# A nanobody against a DUF1934 protein from Bacillus thermotolerans

The target is a DUF1934 domain-containing protein from Bacillus thermotolerans, and the sequence used may cover just one domain. The binding site is a largely hydrophobic surface of β-strands, edged by loops.

Target sequence: MMLSGKFYEQGQLYVLEYEERQEEGSIHTTIEFSKDRAAISRSGAVNINLPFHREEALGGAFTTPQGSVPITTETKKLSHSHTYGESTLKGTFQIDYSLHVQEQTVGKYSLEIQFNEK

Starting nanobody: QVQLQESGGGLVQAGGSLRLTCALSERTGITLALGWFRQPPGKEREFVASLFLNDGKIHYTDSVKGRFTISRDNAENTLYLQMNSLKTEDTAVYYCAALILRRGRDASFEIYWGQGTQVTVSS

A model of the two together, with the target as the first chain:
């Protein structure tokens, strides 16, 4: 899948932003990352905030107007790189993780994004 | 694919009771929350009740507190809404909804809706 988005720096974090269209409307995704950390935030019909650390489990949540469900993230792999060439930005972001609710694994996921400036 | 089918609607006099049933078929993920919404004539769909499966918390909109009870039967994969002391303003199409965490390459949280069942409360 190819999407248009943004890549920029904010403090000591790198940020990827993009939108995806689904049946219930657009989902806006923000991925922040640094050496040992990342965060995935999505906003749409439900909102989700997933923090990640290379070596420790962290607490996130998904949120509806009627309430929030705490989620624990466990990072299995976090890998990212990017280069600023004279003419193009090019990079990758990859994260393998599991989600836990009340200490039970509810899903295992692998996200890979290749991004470039044209 | 998650499919939701409501039943139990109908015509009832004010002060009466109805029990709505929502059957969930085919699960392709983890159900995180279940709920009921309604759409009164000429109005937007509005929240009625929800049940969060992670901790069992139940929420109601103020206008139905004490009159409506949400519950489920996990063995039959069925969600219920017991509606007592019905009022004419409860007239609406009632929808069940499920919040699903789908399996896949990336975490996906989706809301699935039923087709709706008409509840009409006459004075």
């Amino acid at each position: 899948m190819m999407l248009s988005g943004k890549f920029y720096e904010q403090g000591q974090l790198y940020v990827l932003e993009y939108e995806e269209r689904q049946e219930e409307g657009s989902i806006h995704t923000t991925i922040e990352f640094s050496k040992d950390r990342a965060a995935i935030s999505r906003s749409g019909a439900v909102n989700i905030n997933l923090p990640f650390h290379r070596e420790e489990a962290l607490g996130g949540a998904f949120t509806t107007p009627q309430g929030s469900v705490p989620i624990t993230t466990e990072t299995k792999k976090l890998s990212h790189s990017h280069t600023y060439g004279e003419s193009t930005l090019k990079g990758t972001f990859q994260i393998d993780y599991s989600l836990h609710v009340q200490e039970q694994t509810v899903g295992k996921y692998s996200l890979e994004i290749q991004f470039n400036e044209k | 694919q998650v499919q939701l089918q409501e039943s139990g609607g109908g015509l009832v006099q004010a002060g009466g009771s109805l029990r709505l049933t929502c059957a969930l078929s085919e699960r392709t993920g983890i159900t995180l929350a279940l709920g009921w919404f309604r759409q009164p004539p000429g109005k937007e769909r509005e929240f009625v009740a929800s049940l969060f499966l992670n901790d069992g918390k139940i929420h109601y909109t103020d206008s139905v507190k004490g009159r409506f009870t949400i519950s489920r039967d996990n063995a039959e994969n069925t969600l219920y809404l017991q509606m007592n002391s019905l009022k004419t303003e409860d007239t609406a199409v009632y929808y069940c909804a499920a919040l699903i965490l789908r399996r896949g390459r990336d975490a996906s949280f989706e809301i699935y809706w039923g087709q709706g069942t008409q509840v009409t409360v006459s004075s």

Every structure and outcome here is a computational prediction, with no binding measurements behind it. Numbering runs sequentially along each chain rather than following an antibody scheme. Target residues are always identified as such; all others belong to the nanobody.

At the start, I30 and L32 of CDR1 lie against target V106 and F62, while CDR2 covers target Q66 and V69. CDR3 sets F109 among target I48, F62, I71 and L99, and makes backbone hydrogen bonds to target Y109 and S110. Each step is compared with the working design, the best one so far.

## CDR2 and the CDR3 loop

With F52Q/A107V, the modelled interface deteriorates. F52 originally rests on target Q66 and V69, while A107 lies against target Y109 and hydrogen-bonds through its backbone to target R42. The variant has no reliable binding pose, so its contacts cannot be read. Losing the aromatic ring or crowding the alanine's position could each be responsible.

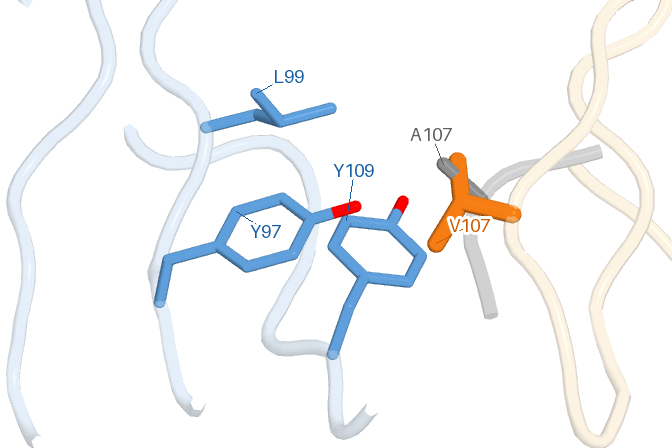
A107V beside target Y97, L99 and Y109, with the old side chain gray, the new one orange and target residues blue. Dashes in these pictures mark polar contacts in a single prediction; the text goes by what most predictions agree on, which may be fewer bonds.

F52G/I111T is expected to reduce affinity. Glycine removes the ring that covers target Q66 and V69, and threonine puts a hydroxyl where I111 meets target V46. Again the pose is uncertain. Both pairs remove F52, which casts suspicion on that change without isolating it, and the starting sequence remains the working design.

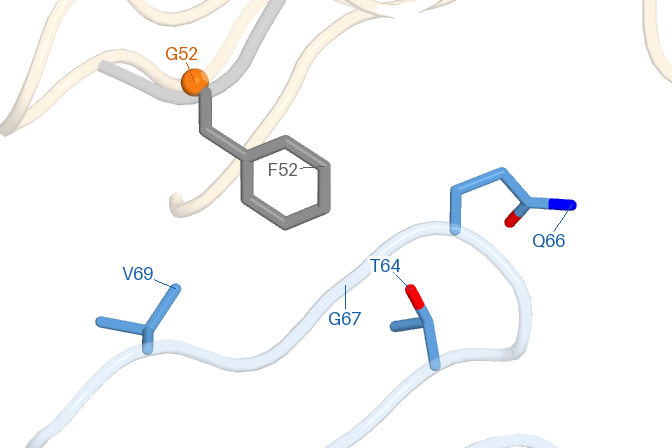
F52G, with the variant laid onto the earlier design's pose, near target T64, Q66, G67 and V69.

## CDR1 and the charged edge of CDR3

I30V/D106I leaves the modelled interface about as good as before. The shorter valine only grazes target V106. I106 keeps the aspartate's contact with target L111 and lies against target R42, but cannot form its salt bridge, and the hydrogen bond from A107 to that arginine also disappears. Unless the substitutions offset each other, these polar links seem to contribute little. Neither substitution is kept.

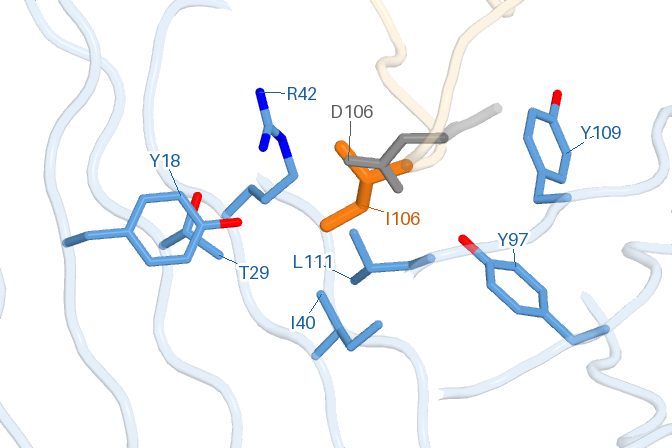
D106I among target residues including R42, Y97, Y109 and L111.

I30Y improves the modelled interface greatly and joins the working design. Tyrosine contacts target V106, as isoleucine did, but offers a broader surface. The neighbours shift too: L32 gains target V69, L101 gains target F62, and the nanobody's L99 moves from target F62 to V46, while F109 loses target I71 and I111 loses target V46. The benefit may therefore come from both the ring itself and a better seating of the loops.

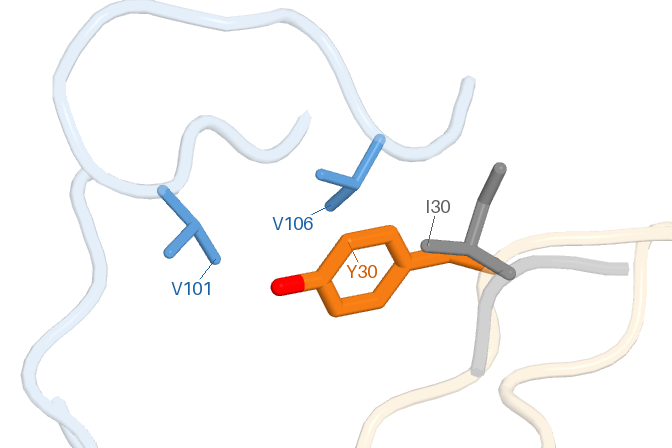
I30Y beside target V101 and V106.

## The hydrophobic centre and its rim

The modelled interface deteriorates with F52V/F109V. Where F52 spans target T64, Q66 and V69, valine barely reaches the last of these, and N54 and H59 lose contact with target V69 and Q66, respectively. V109 retains the phenylalanine's partners, target V46, I48 and F62, though with less surface to offer. The loosening of CDR2 again suggests that F52 matters, but either substitution could contribute, and both are discarded.

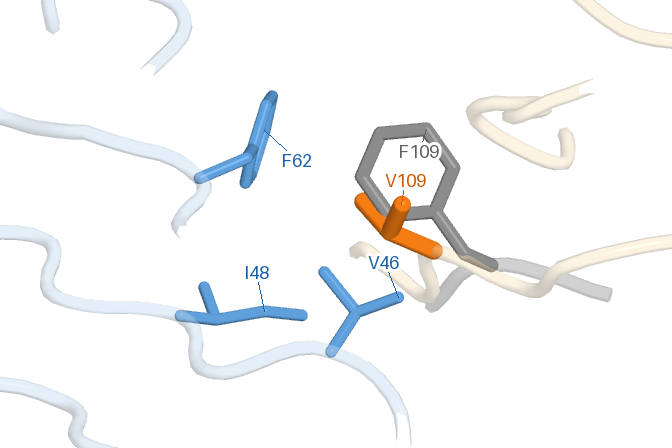
F109V against target V46, I48 and F62.

D106E makes no appreciable difference to predicted affinity, so aspartate stays. Both acids form a salt bridge with target R42, touch target L111 and sit near the like charge of target E20. The extra methylene adds some packing against the arginine but leaves this mix of attraction and repulsion in place.

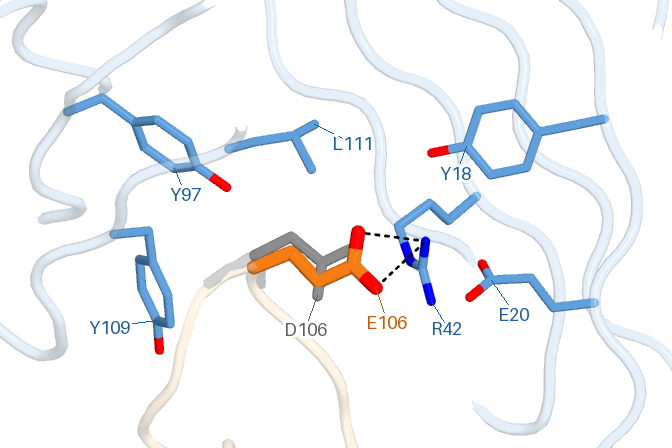
D106E near target E20, R42, Y109 and L111.

On its own, I111T leaves the modelled interface essentially unchanged and is not adopted. In the working design, I111 only brushes target E24 and A45, and threonine makes no persistent contact, so there is apparently little to lose. This points further toward F52G as the trouble in the earlier pair, although I111 was then in contact with target V46.

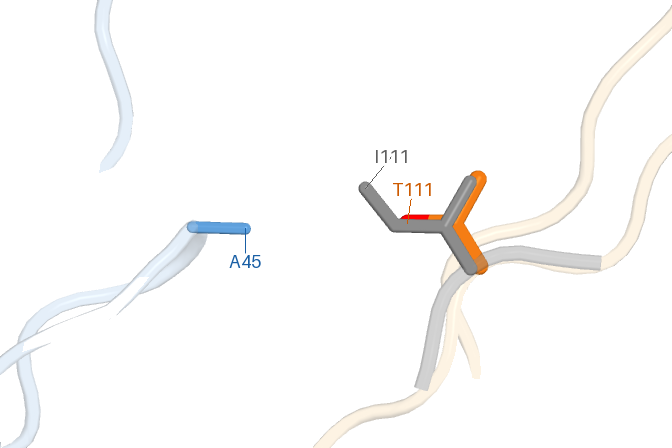
I111T near target A45.

L99Y is expected to enhance affinity and is carried forward. Both leucine and tyrosine lie against target V46, and L32 now reaches that valine too. The larger ring plausibly fills the space between the loops and this hydrophobic patch more completely.

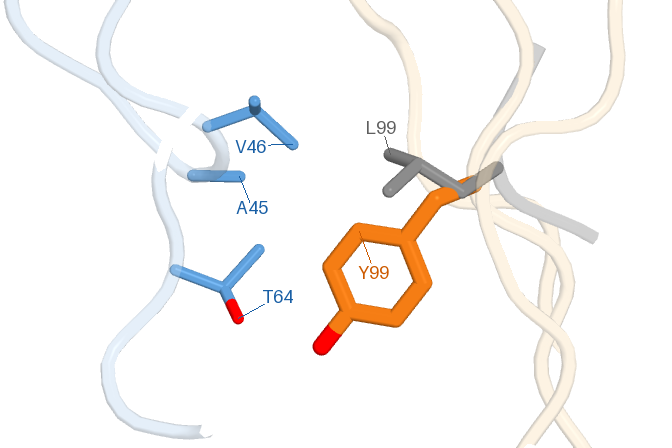
L99Y beside target A45, V46 and T64.

## Around target V101, V106 and Y109

With N54H, predicted affinity holds about level. Histidine preserves the asparagine's contact with target V69 and its backbone hydrogen bond to target Q102, and adds packing against target V101 and Q102. The ring fits, but its extra contacts bring no clear gain, so the working design keeps N54.

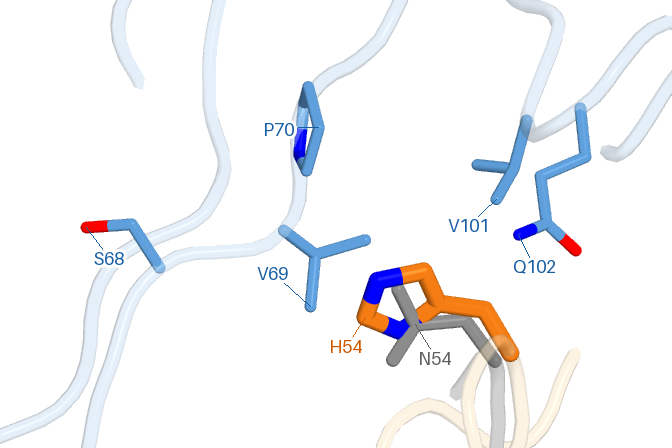
N54H near target V69, P70, V101 and Q102.

Under L101W/D106Q, the modelled interface deteriorates sharply. L101 touches target F62, V106 and Y109, whereas tryptophan reaches target I48, I71 and L99, the patch where F109 sat in the starting design. Q106 keeps target L111 but gives up the salt bridge. Elsewhere, Y30 and Y99 gain contacts while L32, F52 and I111 lose some. Since an uncharged residue at 106 was tolerated earlier, the bulky indole disturbing the centre is the likelier cause, though it is not tested alone. The pair is dropped.

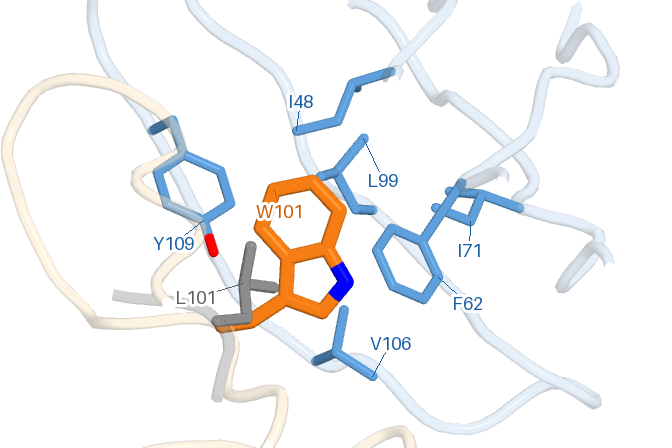
L101W among target I48, F62, I71, L99, V106 and Y109.

Y30G is expected to reduce affinity, and tyrosine is retained. In the working design its ring covers target V101 and V106, while glycine holds no steady contact. L32 also loses target V46 and F52 loses target T64, and a new contact between A107 and target Y97 evidently does not compensate. This supports the idea that the valine pair needs a sizeable side chain over it.

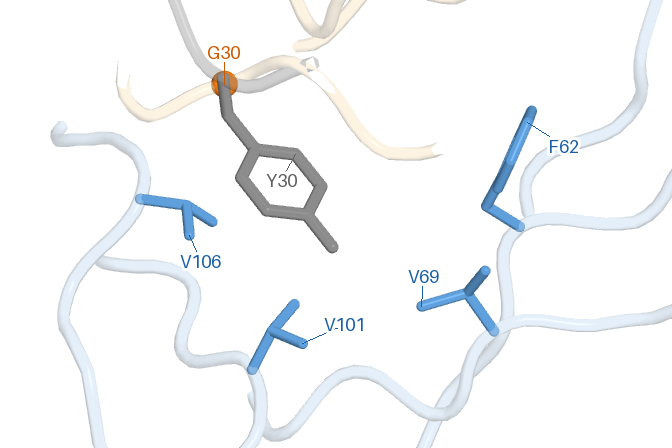
Y30G near target F62, V69, V101 and V106.

G104I also makes the modelled interface deteriorate and is set aside. Like glycine, isoleucine only skims target K108 and Y109, so its bulk earns little. Contacts shift elsewhere: Y99, A107 and W113 gain partners, while L32, L101 and I111 lose some. These trades do not clearly explain the result. Glycine may allow a backbone shape that a β-branched residue resists, between R102 and R105, whose main chain bonds to the target strand.

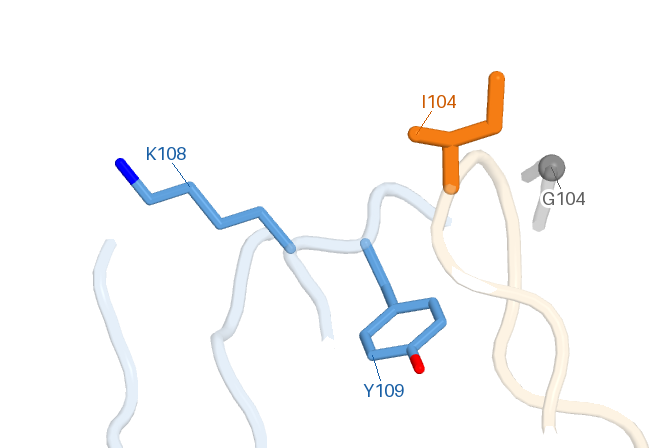
G104I beside target K108 and Y109.

## The two flanks of the interface

Together, N54H/D106E are expected to enhance affinity, and both enter the working design. H54 keeps target V69 and the backbone hydrogen bond to target Q102, and adds packing against target P70 and Q102. E106 leaves both target R42 and the like-charged E20, and only lightly touches target Y109, S110 and L111. In the centre, Y99 gains target F62 and F109 regains target I71 and L99, while L32, F52 and L101 give up contacts. Neither substitution helped alone, so the gain seems to belong to the combination, perhaps through better seating of the central rings.

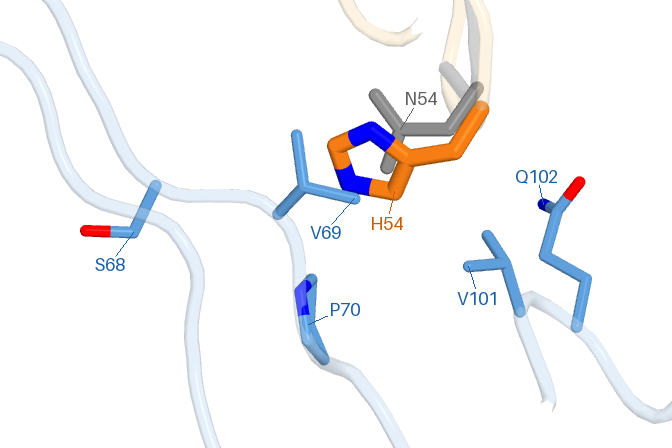
N54H beside target S68, V69, P70, V101 and Q102.

The modelled interface is about equally good with Y30F, and tyrosine stays. Phenylalanine covers the same target V101 and V106, and L101 picks up target V106 as well. The ring, rather than the hydroxyl, appears to be what counts here.

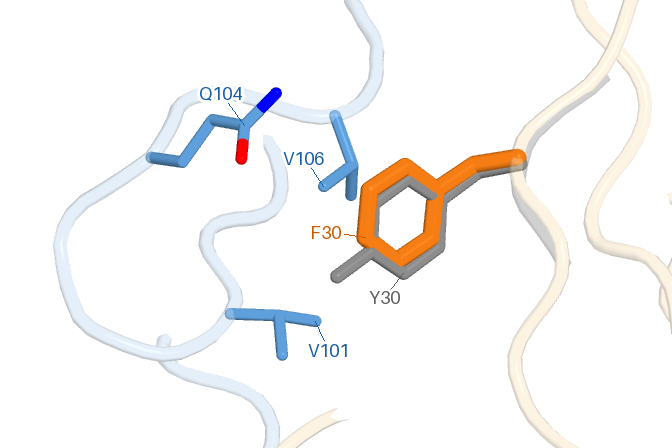
Y30F near target V101, Q104 and V106.

H54V is expected to reduce affinity severely, so histidine is kept. Valine touches target V101 and Q102 but loses target V69 and P70, along with the backbone hydrogen bond to target Q102. F109 also loses target L99, while E106 returns to its place between target R42 and E20. Asparagine and histidine both support the hydrogen bond, so valine's branching may disturb the local geometry it needs.

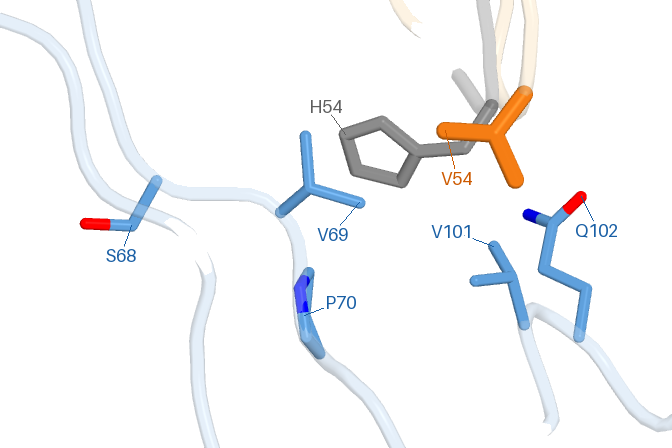
H54V near target V69, P70, V101 and Q102.

## What this target wants

The best design carries I30Y/N54H/L99Y/D106E, and its modelled interface is greatly improved over the start, with a confidently predicted pose.

Final nanobody: QVQLQESGGGLVQAGGSLRLTCALSERTGYTLALGWFRQPPGKEREFVASLFLHDGKIHYTDSVKGRFTISRDNAENTLYLQMNSLKTEDTAVYYCAAYILRRGREASFEIYWGQGTQVTVSS

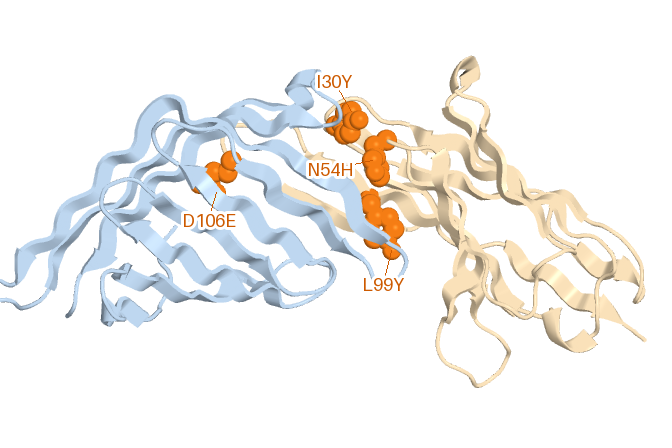
The whole final complex, with the target pale blue, the nanobody pale orange and the side chains that differ from the start as orange spheres.

The predictions favor aromatic side chains over this target's hydrophobic surface. Position 30 does best with tyrosine or phenylalanine across target V101 and V106, and position 99 with tyrosine against target V46, F62 and T64. F52, over target Q66 and V69, and F109, among target I48, F62, I71 and L99, appear worth preserving, although both were changed only in pairs.

Around these rings, the models favor keeping the backbone hydrogen bonds from R102 and R105 to target Y109 and S110, and from position 54 to target Q102. Asparagine or histidine suits 54, with histidine best when paired with E106. The salt bridge to target R42 appears dispensable, and position 111 tolerates threonine.

The predictions argue against stripping the side chain from 30, placing valine at 54 or replacing G104 with isoleucine, and probably against shrinking F52 or forcing tryptophan into 101. Added bulk is favored only where the target offers a surface to receive it and the loops can keep their fit.